# Fitting a nanobody to a helix and strand of ribose 1,5-bisphosphokinase

A phenylalanine projects from a helix of our target, a gammaproteobacterial ribose 1,5-bisphosphokinase, and the starting nanobody gathers side chains from CDR1 and CDR2 around it.

Target sequence: MSKGYSFDVNGVVNAAPKADKPGQLYYVIGPSGAGKDSIISALREQFVEDLVVAHRYITRAADAGGENHVELSDDEFFIRYSRNMFAMSWQAHGMSYGIGQEVYQWMDAGLSVVVNGSRAYLDAARELFGERLVPVVVSVTP

Starting nanobody: QVQLVESGGGLVQAGGSLRLSCAASGSDLSGYIMGWYRQAPGKQRELVAAINSKDRTIYADSVKGRFTLSRDNAKNTVYLQMNSLKPEDTAVYYCNVSEDGNYWGQGTQVTVSS

In silico complex, binder last:
Amino acid sequence: MSKGYSFDVNGVVNAAPKADKPGQLYYVIGPSGAGKDSIISALREQFVEDLVVAHRYITRAADAGGENHVELSDDEFFIRYSRNMFAMSWQAHGMSYGIGQEVYQWMDAGLSVVVNGSRAYLDAARELFGERLVPVVVSVTP
Amino acid sequence: QVQLVESGGGLVQAGGSLRLSCAASGSDLSGYIMGWYRQAPGKQRELVAAINSKDRTIYADSVKGRFTLSRDNAKNTVYLQMNSLKPEDTAVYYCNVSEDGNYWGQGTQVTVSS
């Protein structure tokens, strides 16, 4: 399922992905400030009873607005990174981002997982998850 | 756009030493976590050592005390000094950074003969 889907930030996607397979990873990408968190919440409500949203672990203050993430200090992030506790990790805009290893166990248990991802990391994520990764592109229309 | 080039691999007898280098271009990586990984035939790629933006280092238990990771920010390069090498250290060694994207070098072979 490499083709992915598009979502309009003002509504649900034209041809929404159907949750016809358990254990998929929905990798959500889009422009900064495109309301990805709102779309992720809508996906949780609209597509699968067994859909869970993975928190990102970020070295950004949790009260900085936008996303409701798990804040980690630089030191705690590095310890977890060094212990292979992230399935995916990247660094951007002076901050570090991680998705925890628990997504593998959730997917193996049949849950579908939504991840707020980075467009630049998408190719790496495809290599890690193969056919189980479904890209979801979020866009903004006037 | 980031390119990583590993060098310094080769054949060495057990107990010997090698120094691996990873030269980066395309971005200044001094503020990023960089890591050395290795993959032996038939095994999963594993973290060997990593260095963060504050130059703190972490090592896999199997190499701790024998390997030393350092960074030269002026040269945009990280080094892995490998001492007291064992045959179990034989692998392709890869340098990695996840600077918005995920970047790997092509790898350098290290072979430790008994």
């Amino acid at each position: 399922m490499s083709k992915g889907y598009s979502f309009d930030v003002n509504g649900v996607v034209n041809a929404a992905p159907k949750a016809d397979k358990p254990g998929q990873l929905y990798y959500v990408i889009g422009p900064s400030g495109a309301g990805k968190d709102s779309i992720i919440s809508a996906l949780r409500e609209q597509f699968v009873e067994d859909l869970v949203v993975a928190h990102r672990y970020i070295t950004r203050a949790a009260d900085a607005g936008g996303e409701n993430h798990v804040e980690l200090s630089d030191d705690e992030f590095f310890i977890r990174y060094s212990r292979n506790m992230f399935a995916m990790s990247w660094q951007a805009h002076g901050m570090s981002y991680g998705i925890g290893q628990e997504v593998y166990q959730w997917m193996d248990a049949g849950l579908s997982v939504v991840v707020n991802g980075s467009r630049a990391y998408l190719d790496a994520a495809r290599e890690l998850f193969g056919e189980r990764l479904v890209p979801v592109v979020v866009s903004v229309t006037p | 756009q980031v390119q990583l080039v590993e060098s310094g691999g080769g054949l060495v007898q057990a107990g010997g030493s090698l120094r691996l280098s990873c030269a980066a271009s395309g971005s200044d990586l001094s503020g990023y976590i960089m890591g050395w990984y290795r993959q032996a035939p038939g095994k999963q790629r594993e973290l060997v050592a990593a260095i963060n933006s504050k130059d703190r280092t972490i090592y896999a238990d199997s190499v701790k005390g024998r390997f030393t990771l350092s960074r030269d920010n002026a040269k945009n390069t990280v080094y892995l000094q490998m001492n007291s090498l064992k045959p179990e250290d034989t692998a392709v060694y890869y340098c990695n950074v996840s600077e918005d994207g995920n970047y790997w070098g092509q790898g350098t072979q290290v072979t430790v003969s008994s």

Numbering is sequential along each chain and follows no antibody scheme. The phenylalanine is target F78, on a helix that also carries F77, Y81 and S82. Beside it runs target strand S89–Q91, which pairs with the binder's CDR3. Structures and outcomes here are computed, not measured: each change in binding reflects how a structure prediction model rates the interface. Every variant is built on the running best and compared with it.

## The helix face and the strand edge

We begin with A50→L in CDR2, where alanine rests against target F78 and Y81. The modelled interface improves, and this variant becomes the running best. Leucine keeps both contacts and reaches target S82, probably covering the helix face more fully. The gain comes even though binder Y37 and S98 each lose a hydrogen bond.

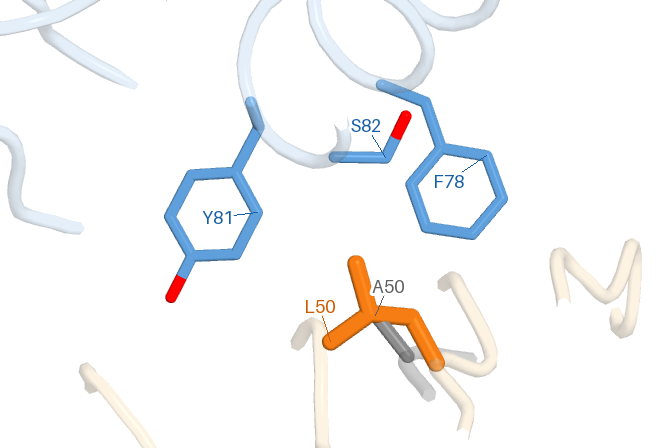
A50→L beside target F78, Y81 and S82, with the old side chain gray, the new one orange and target residues blue. Throughout, dashed lines are the polar contacts of just the one model drawn; some don't hold up in repeat predictions, and the text doesn't count them.

In CDR3, E99→F + D100→E replaces a glutamate that grazes target Q91 and an aspartate that touches target A120 and pairs with the Q91 backbone. The combination is predicted to strengthen binding, and both swaps carry forward. Binder E100 keeps the backbone bond and trades target A120 for A92, while F99 hardly meets the target. These small shifts do not explain the gain.

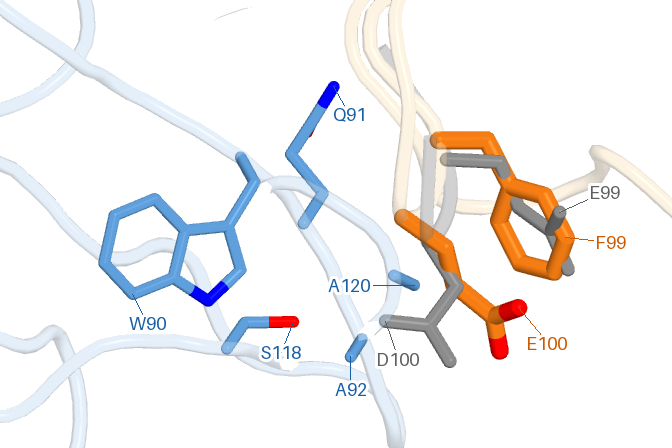
E99→F + D100→E near target Q91, A92 and A120.

Next comes L50→S + S98→T. The leucine covers target F78, Y81 and S82, and the serine shares a backbone hydrogen bond with target Q91. Predicted binding is essentially unchanged, so the running best stands. Binder S50 hydrogen-bonds to target S82 and T98 reaches target W90, which may offset the lost hydrophobic bulk.

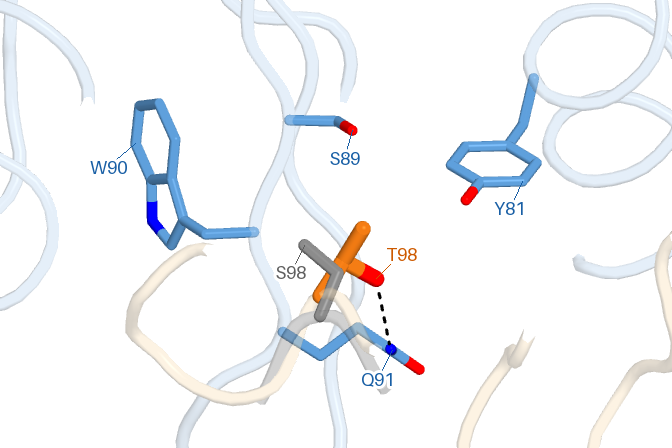
S98→T beside target Y81, S89, W90 and Q91.

Y32→F + L50→F alters the same leucine and a CDR1 tyrosine that lies against target Q91, A92 and G94, hydrogen-bonding to the backbone of H93 and G94. The modelled interface deteriorates sharply, and the nanobody can no longer be placed reliably. The missing hydroxyl, a ring crowding the helix, or both could be responsible.

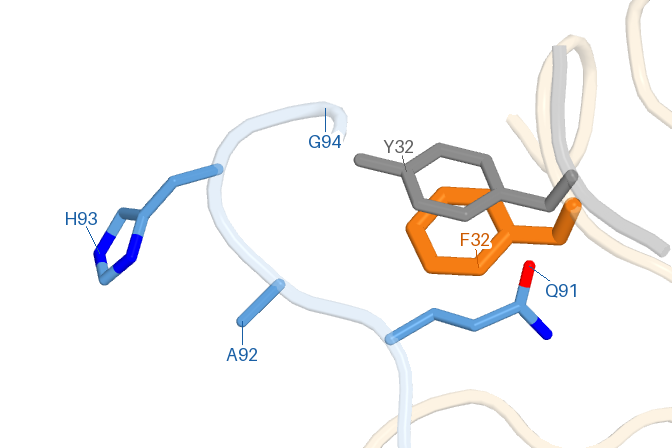
Y32→F with target Q91, A92, H93 and G94.

Binder N52 leans on target F78, and N52→I makes this side chain hydrophobic. The swap is predicted to be severely damaging, leaving no dependable model of the complex. Perhaps isoleucine's branch near the backbone fits poorly, or CDR2 needs asparagine's polar group to hold its shape.

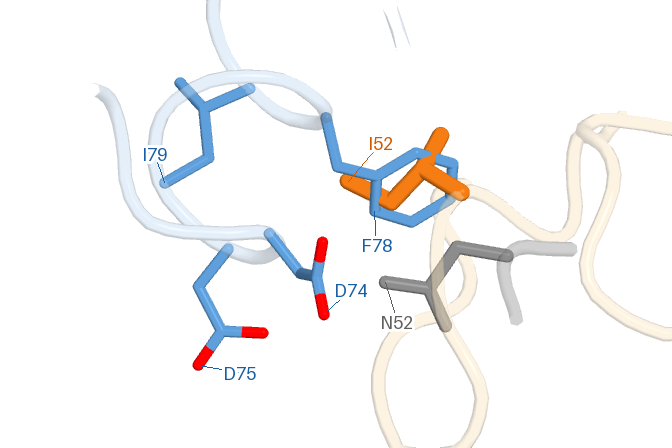
N52→I, laid onto the earlier design's pose, near target D74, D75, F78 and I79.

## Between helix and strand

G31→K + S98→L changes a glycine with no lasting target contact and the serine whose backbone pairs with target Q91. Predicted binding is improved, and both swaps join the running best. Binder L98 spans target F77 and Y81 on the helix and S89, W90 and Q91 on the strand, while binder F99 now makes a backbone bond to Q91. K31 only brushes the target, so burial of the leucine is the likelier cause, though the swaps are not tested apart.

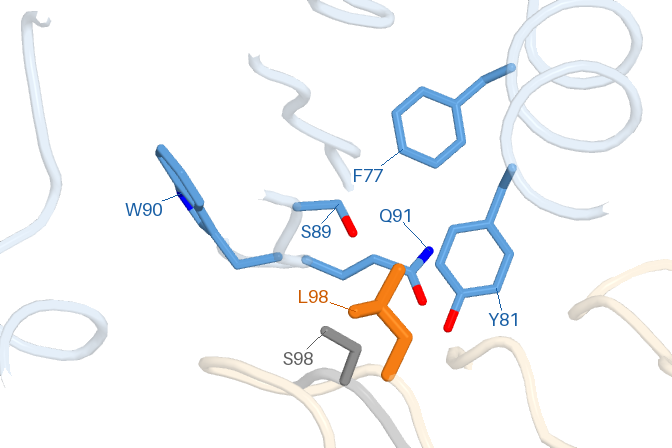
S98→L among target F77, Y81, S89, W90 and Q91.

L98→N + F99→E puts polar groups in place of that bridging leucine and its backbone-paired neighbor. Together they are predicted to weaken binding and are dropped. Binder N98 hydrogen-bonds to target S89 and Q91 but gives up F77 and W90, while binder E99 preserves the pairing. The new bonds may be poor payment for the lost packing.

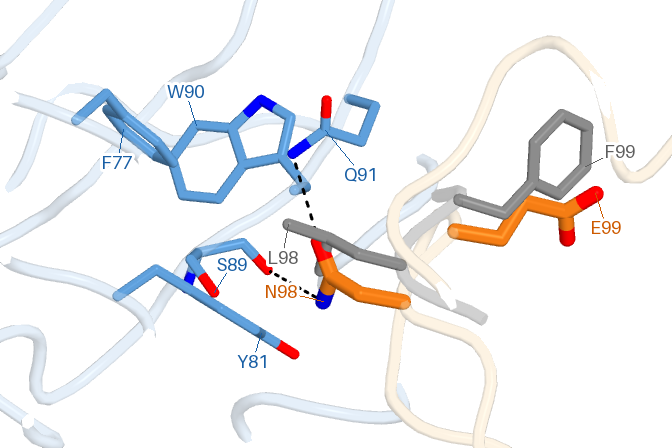
L98→N + F99→E beside target F77, Y81 and S89–Q91.

With L98→F alone, the side chain touching both helix and strand becomes aromatic. Predicted binding is greatly reduced, and leucine stays. The ring still meets target Y81 and the strand, but neither it nor binder I33 touches target F77. A broad, rigid ring probably suits this space less well than leucine does.

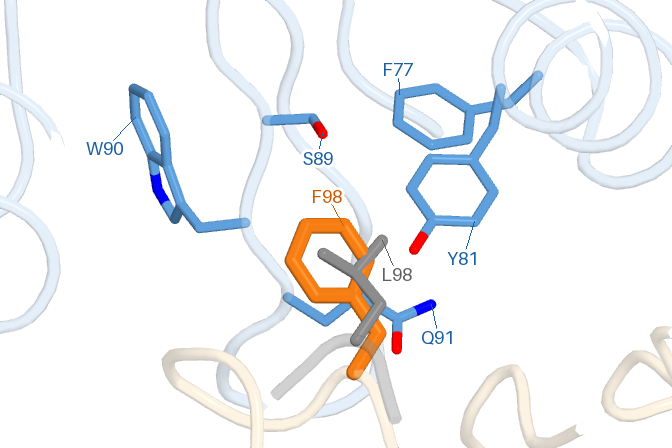
L98→F among target F77, Y81 and S89–Q91.

E100→D shortens a side chain that now touches only target A120. This is predicted to be harmless but brings no clear gain, so glutamate remains. Aspartate makes the same contact, suggesting that the length of this acid matters little here.

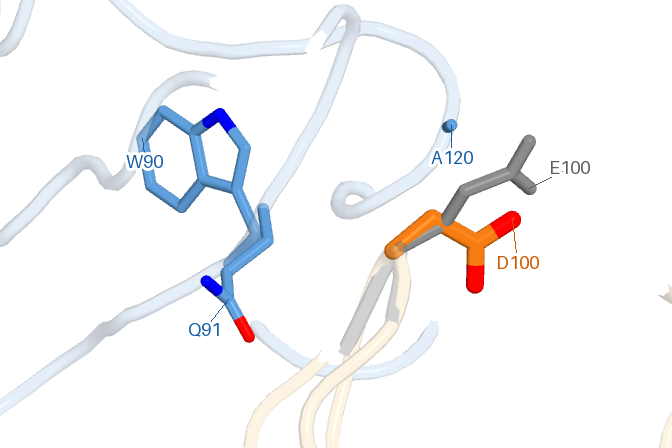
E100→D near target W90, Q91 and A120.

In I33→P + G101→D, the original isoleucine contacts target F77, F78, Y81 and Q91, and its backbone hydrogen-bonds to Q91. The glycine skims target S89, W90 and Y121. The pair is predicted to be very harmful, and no trustworthy arrangement emerges. Proline restricts the backbone and lacks an amide hydrogen, while aspartate adds charge where room may be scarce. Either could disrupt the fit.

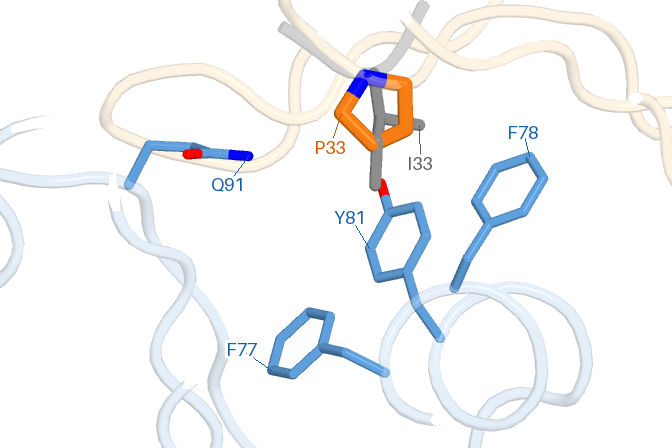
I33→P against target F77, F78, Y81 and Q91.

K54→A + L98→F replaces a lysine salt-bridged to target D74, along with the leucine between helix and strand. The modelled interface deteriorates badly. Binder A54 makes no stable contact, while F98 this time touches all of leucine's partners, including target F77. Since L98→F is damaging alone, the ring's shape is the likelier problem: having the same neighbors need not mean fitting them equally well.

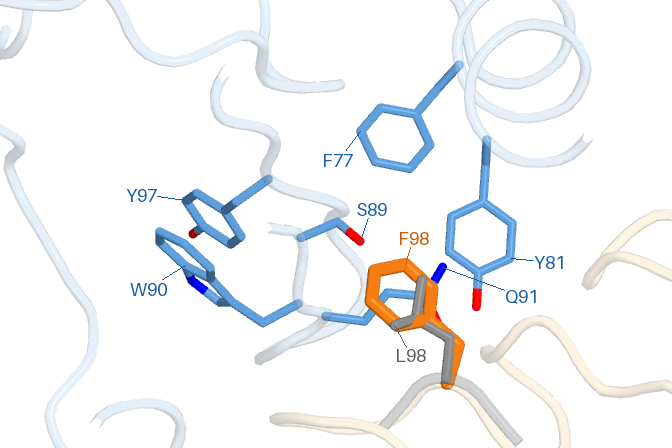
L98→F with target F77, Y81, W90 and Q91.

## The helix and its flanks

L50→A restores the starting residue where leucine covers target F78, Y81 and S82. The reversal is predicted to weaken binding and is set aside. Alanine now reaches only target F78, supporting the idea that leucine usefully fills space against the helix.

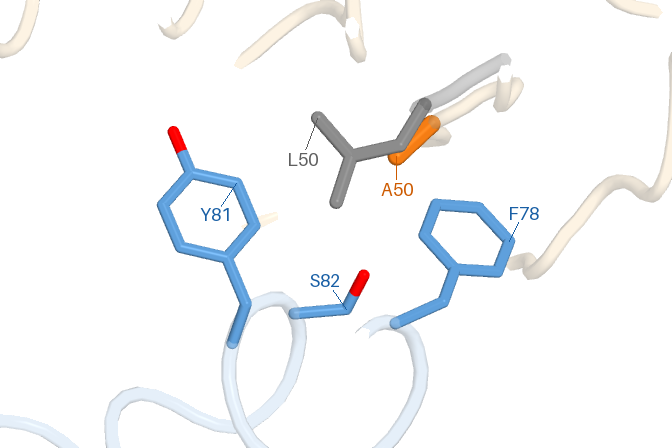
L50→A beside target F78, Y81 and S82.

F99→L changes a residue that holds target Q91 through its backbone. The swap is predicted to be tolerated, without displacing the running best. The backbone bond persists, which probably explains why this side chain matters little. Elsewhere, binder R56 gains contact with target F78, and binder L98 loses target F77.

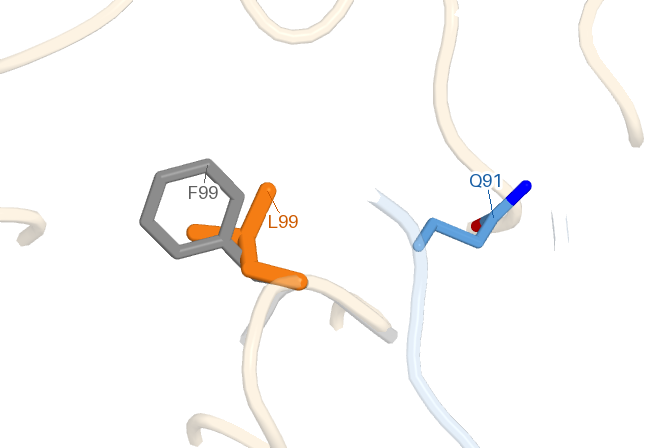
F99→L next to target Q91.

K54→R + R56→V alters the residues forming salt bridges with target D74 and D75, respectively. Predicted binding stays about level, and neither swap is kept. Binder R54 scarcely reaches the two acids, and V56 settles on target F78. The bridges may contribute little, as is common near solvent, or the new packing may compensate.

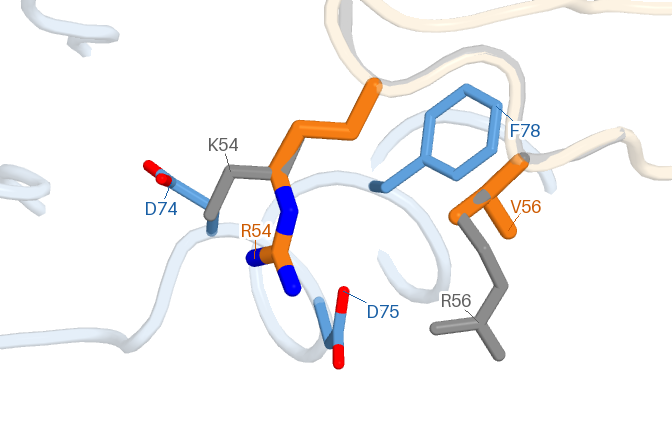
K54→R + R56→V near target D74, D75 and F78.

L50→I + L98→K exchanges both the leucine on the helix face and the one spanning helix and strand. The modelled interface deteriorates, so both leucines remain. Binder I50 retains the same partners, whereas K98 hydrogen-bonds to target S89 and Q91 but loses F77 and W90. A charge in these aromatic surroundings is a plausible cost, though isoleucine may contribute.

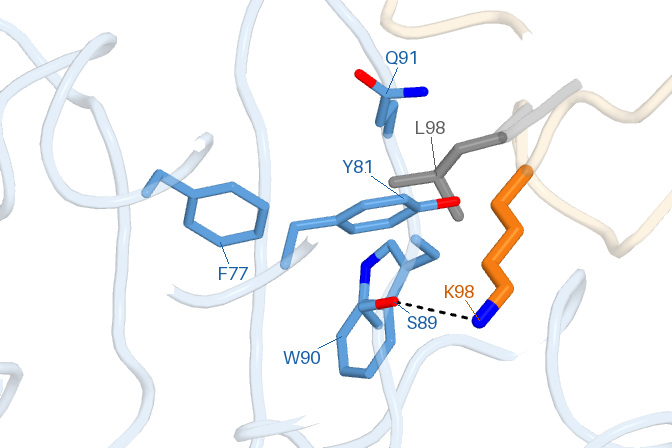
L98→K among target F77, Y81 and S89–Q91.

Consider R56→K + I58→D, where arginine pairs with target D75 and isoleucine lies on target F78, I79 and S82. Predicted binding hardly moves, and the running best is retained. Binder K56 rests on target F78, while binder D58 hydrogen-bonds to target S82 and forms a salt bridge with target R83. These gains may balance the lost contacts with target D75 and I79.

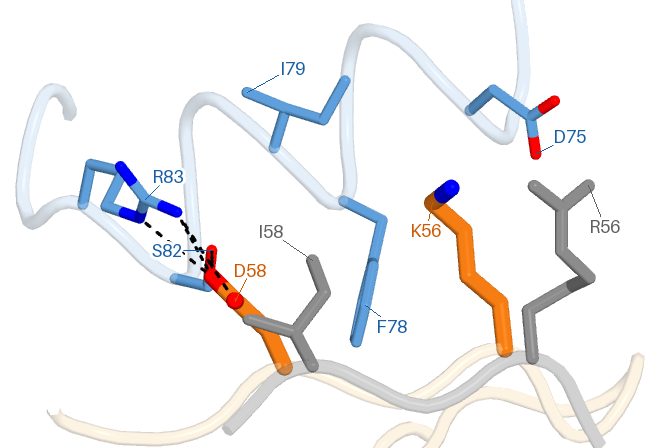
R56→K + I58→D with target D75, F78, I79, S82 and R83.

L50→W + L98→M returns to the leucine on target F78, Y81 and S82 and the leucine reaching across to the strand. The variant is predicted to weaken binding drastically and yields no reliable placement. Tryptophan's bulk is the natural suspect, but methionine's share is unknown.

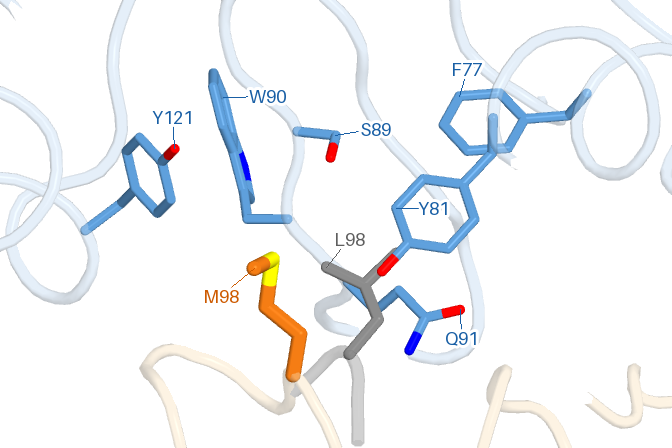
L98→M near target F77, Y81, W90 and Y121.

L50→F + N102→L changes the helix-facing leucine and an asparagine that hydrogen-bonds to target Y81. Predicted binding is much reduced, and the variant is discarded. Binder F50 keeps leucine's partners, but L102 loses the hydrogen bond and only grazes target Y81 and Y121. That loss, an awkward fit of the ring, or both may be the cause.

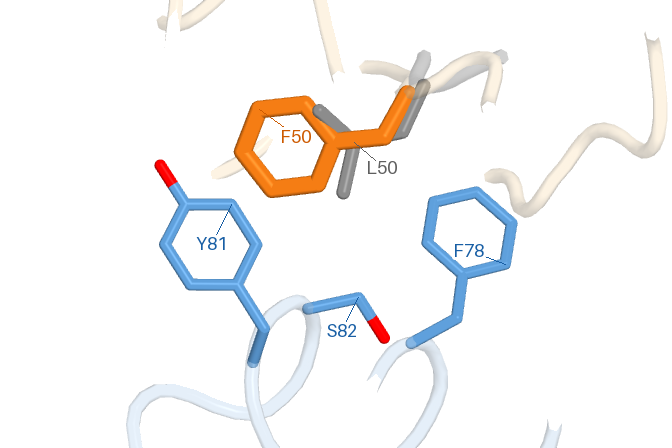
L50→F against target F78, Y81 and S82.

## The whole interface

The overall best carries G31→K + A50→L + S98→L + E99→F + D100→E. Its interface is modelled with confidence, and its predicted binding is far better than the starting nanobody's.

Final nanobody: QVQLVESGGGLVQAGGSLRLSCAASGSDLSKYIMGWYRQAPGKQRELVALINSKDRTIYADSVKGRFTLSRDNAKNTVYLQMNSLKPEDTAVYYCNVLFEGNYWGQGTQVTVSS

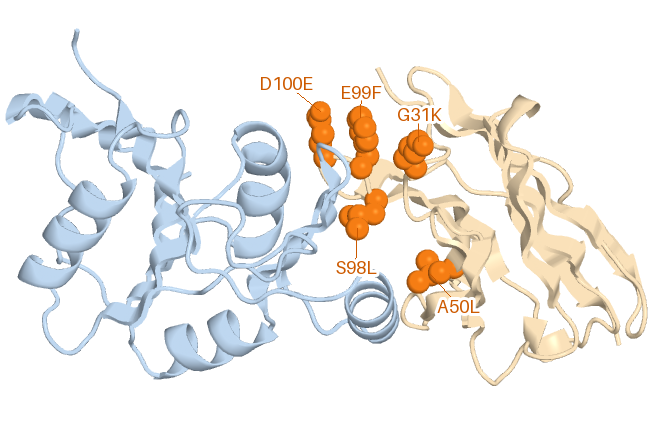
The final complex, with the target pale blue, the binder pale orange and side chains that differ from the start as orange spheres.

For this target, the predictions favor medium-sized aliphatic side chains against its aromatic residues: binder I33 and L50 on the helix, and L98 between helix and strand. They also favor keeping a backbone hydrogen bond to target Q91 and an asparagine at binder position 52 beside target F78. Binder Y32, G101 and N102 seem worth preserving, although they, like I33, are changed only in pairs.

The edges look more permissive. Binder position 99 accepts phenylalanine or leucine, position 100 accepts either acid, and positions 54, 56 and 58 tolerate paired swaps that trade salt bridges and packing.

The predictions argue most directly against phenylalanine at binder position 98 and isoleucine at 52. On the less certain evidence of paired swaps, they also discourage aromatic rings at 50, asparagine or lysine at 98, and proline at 33.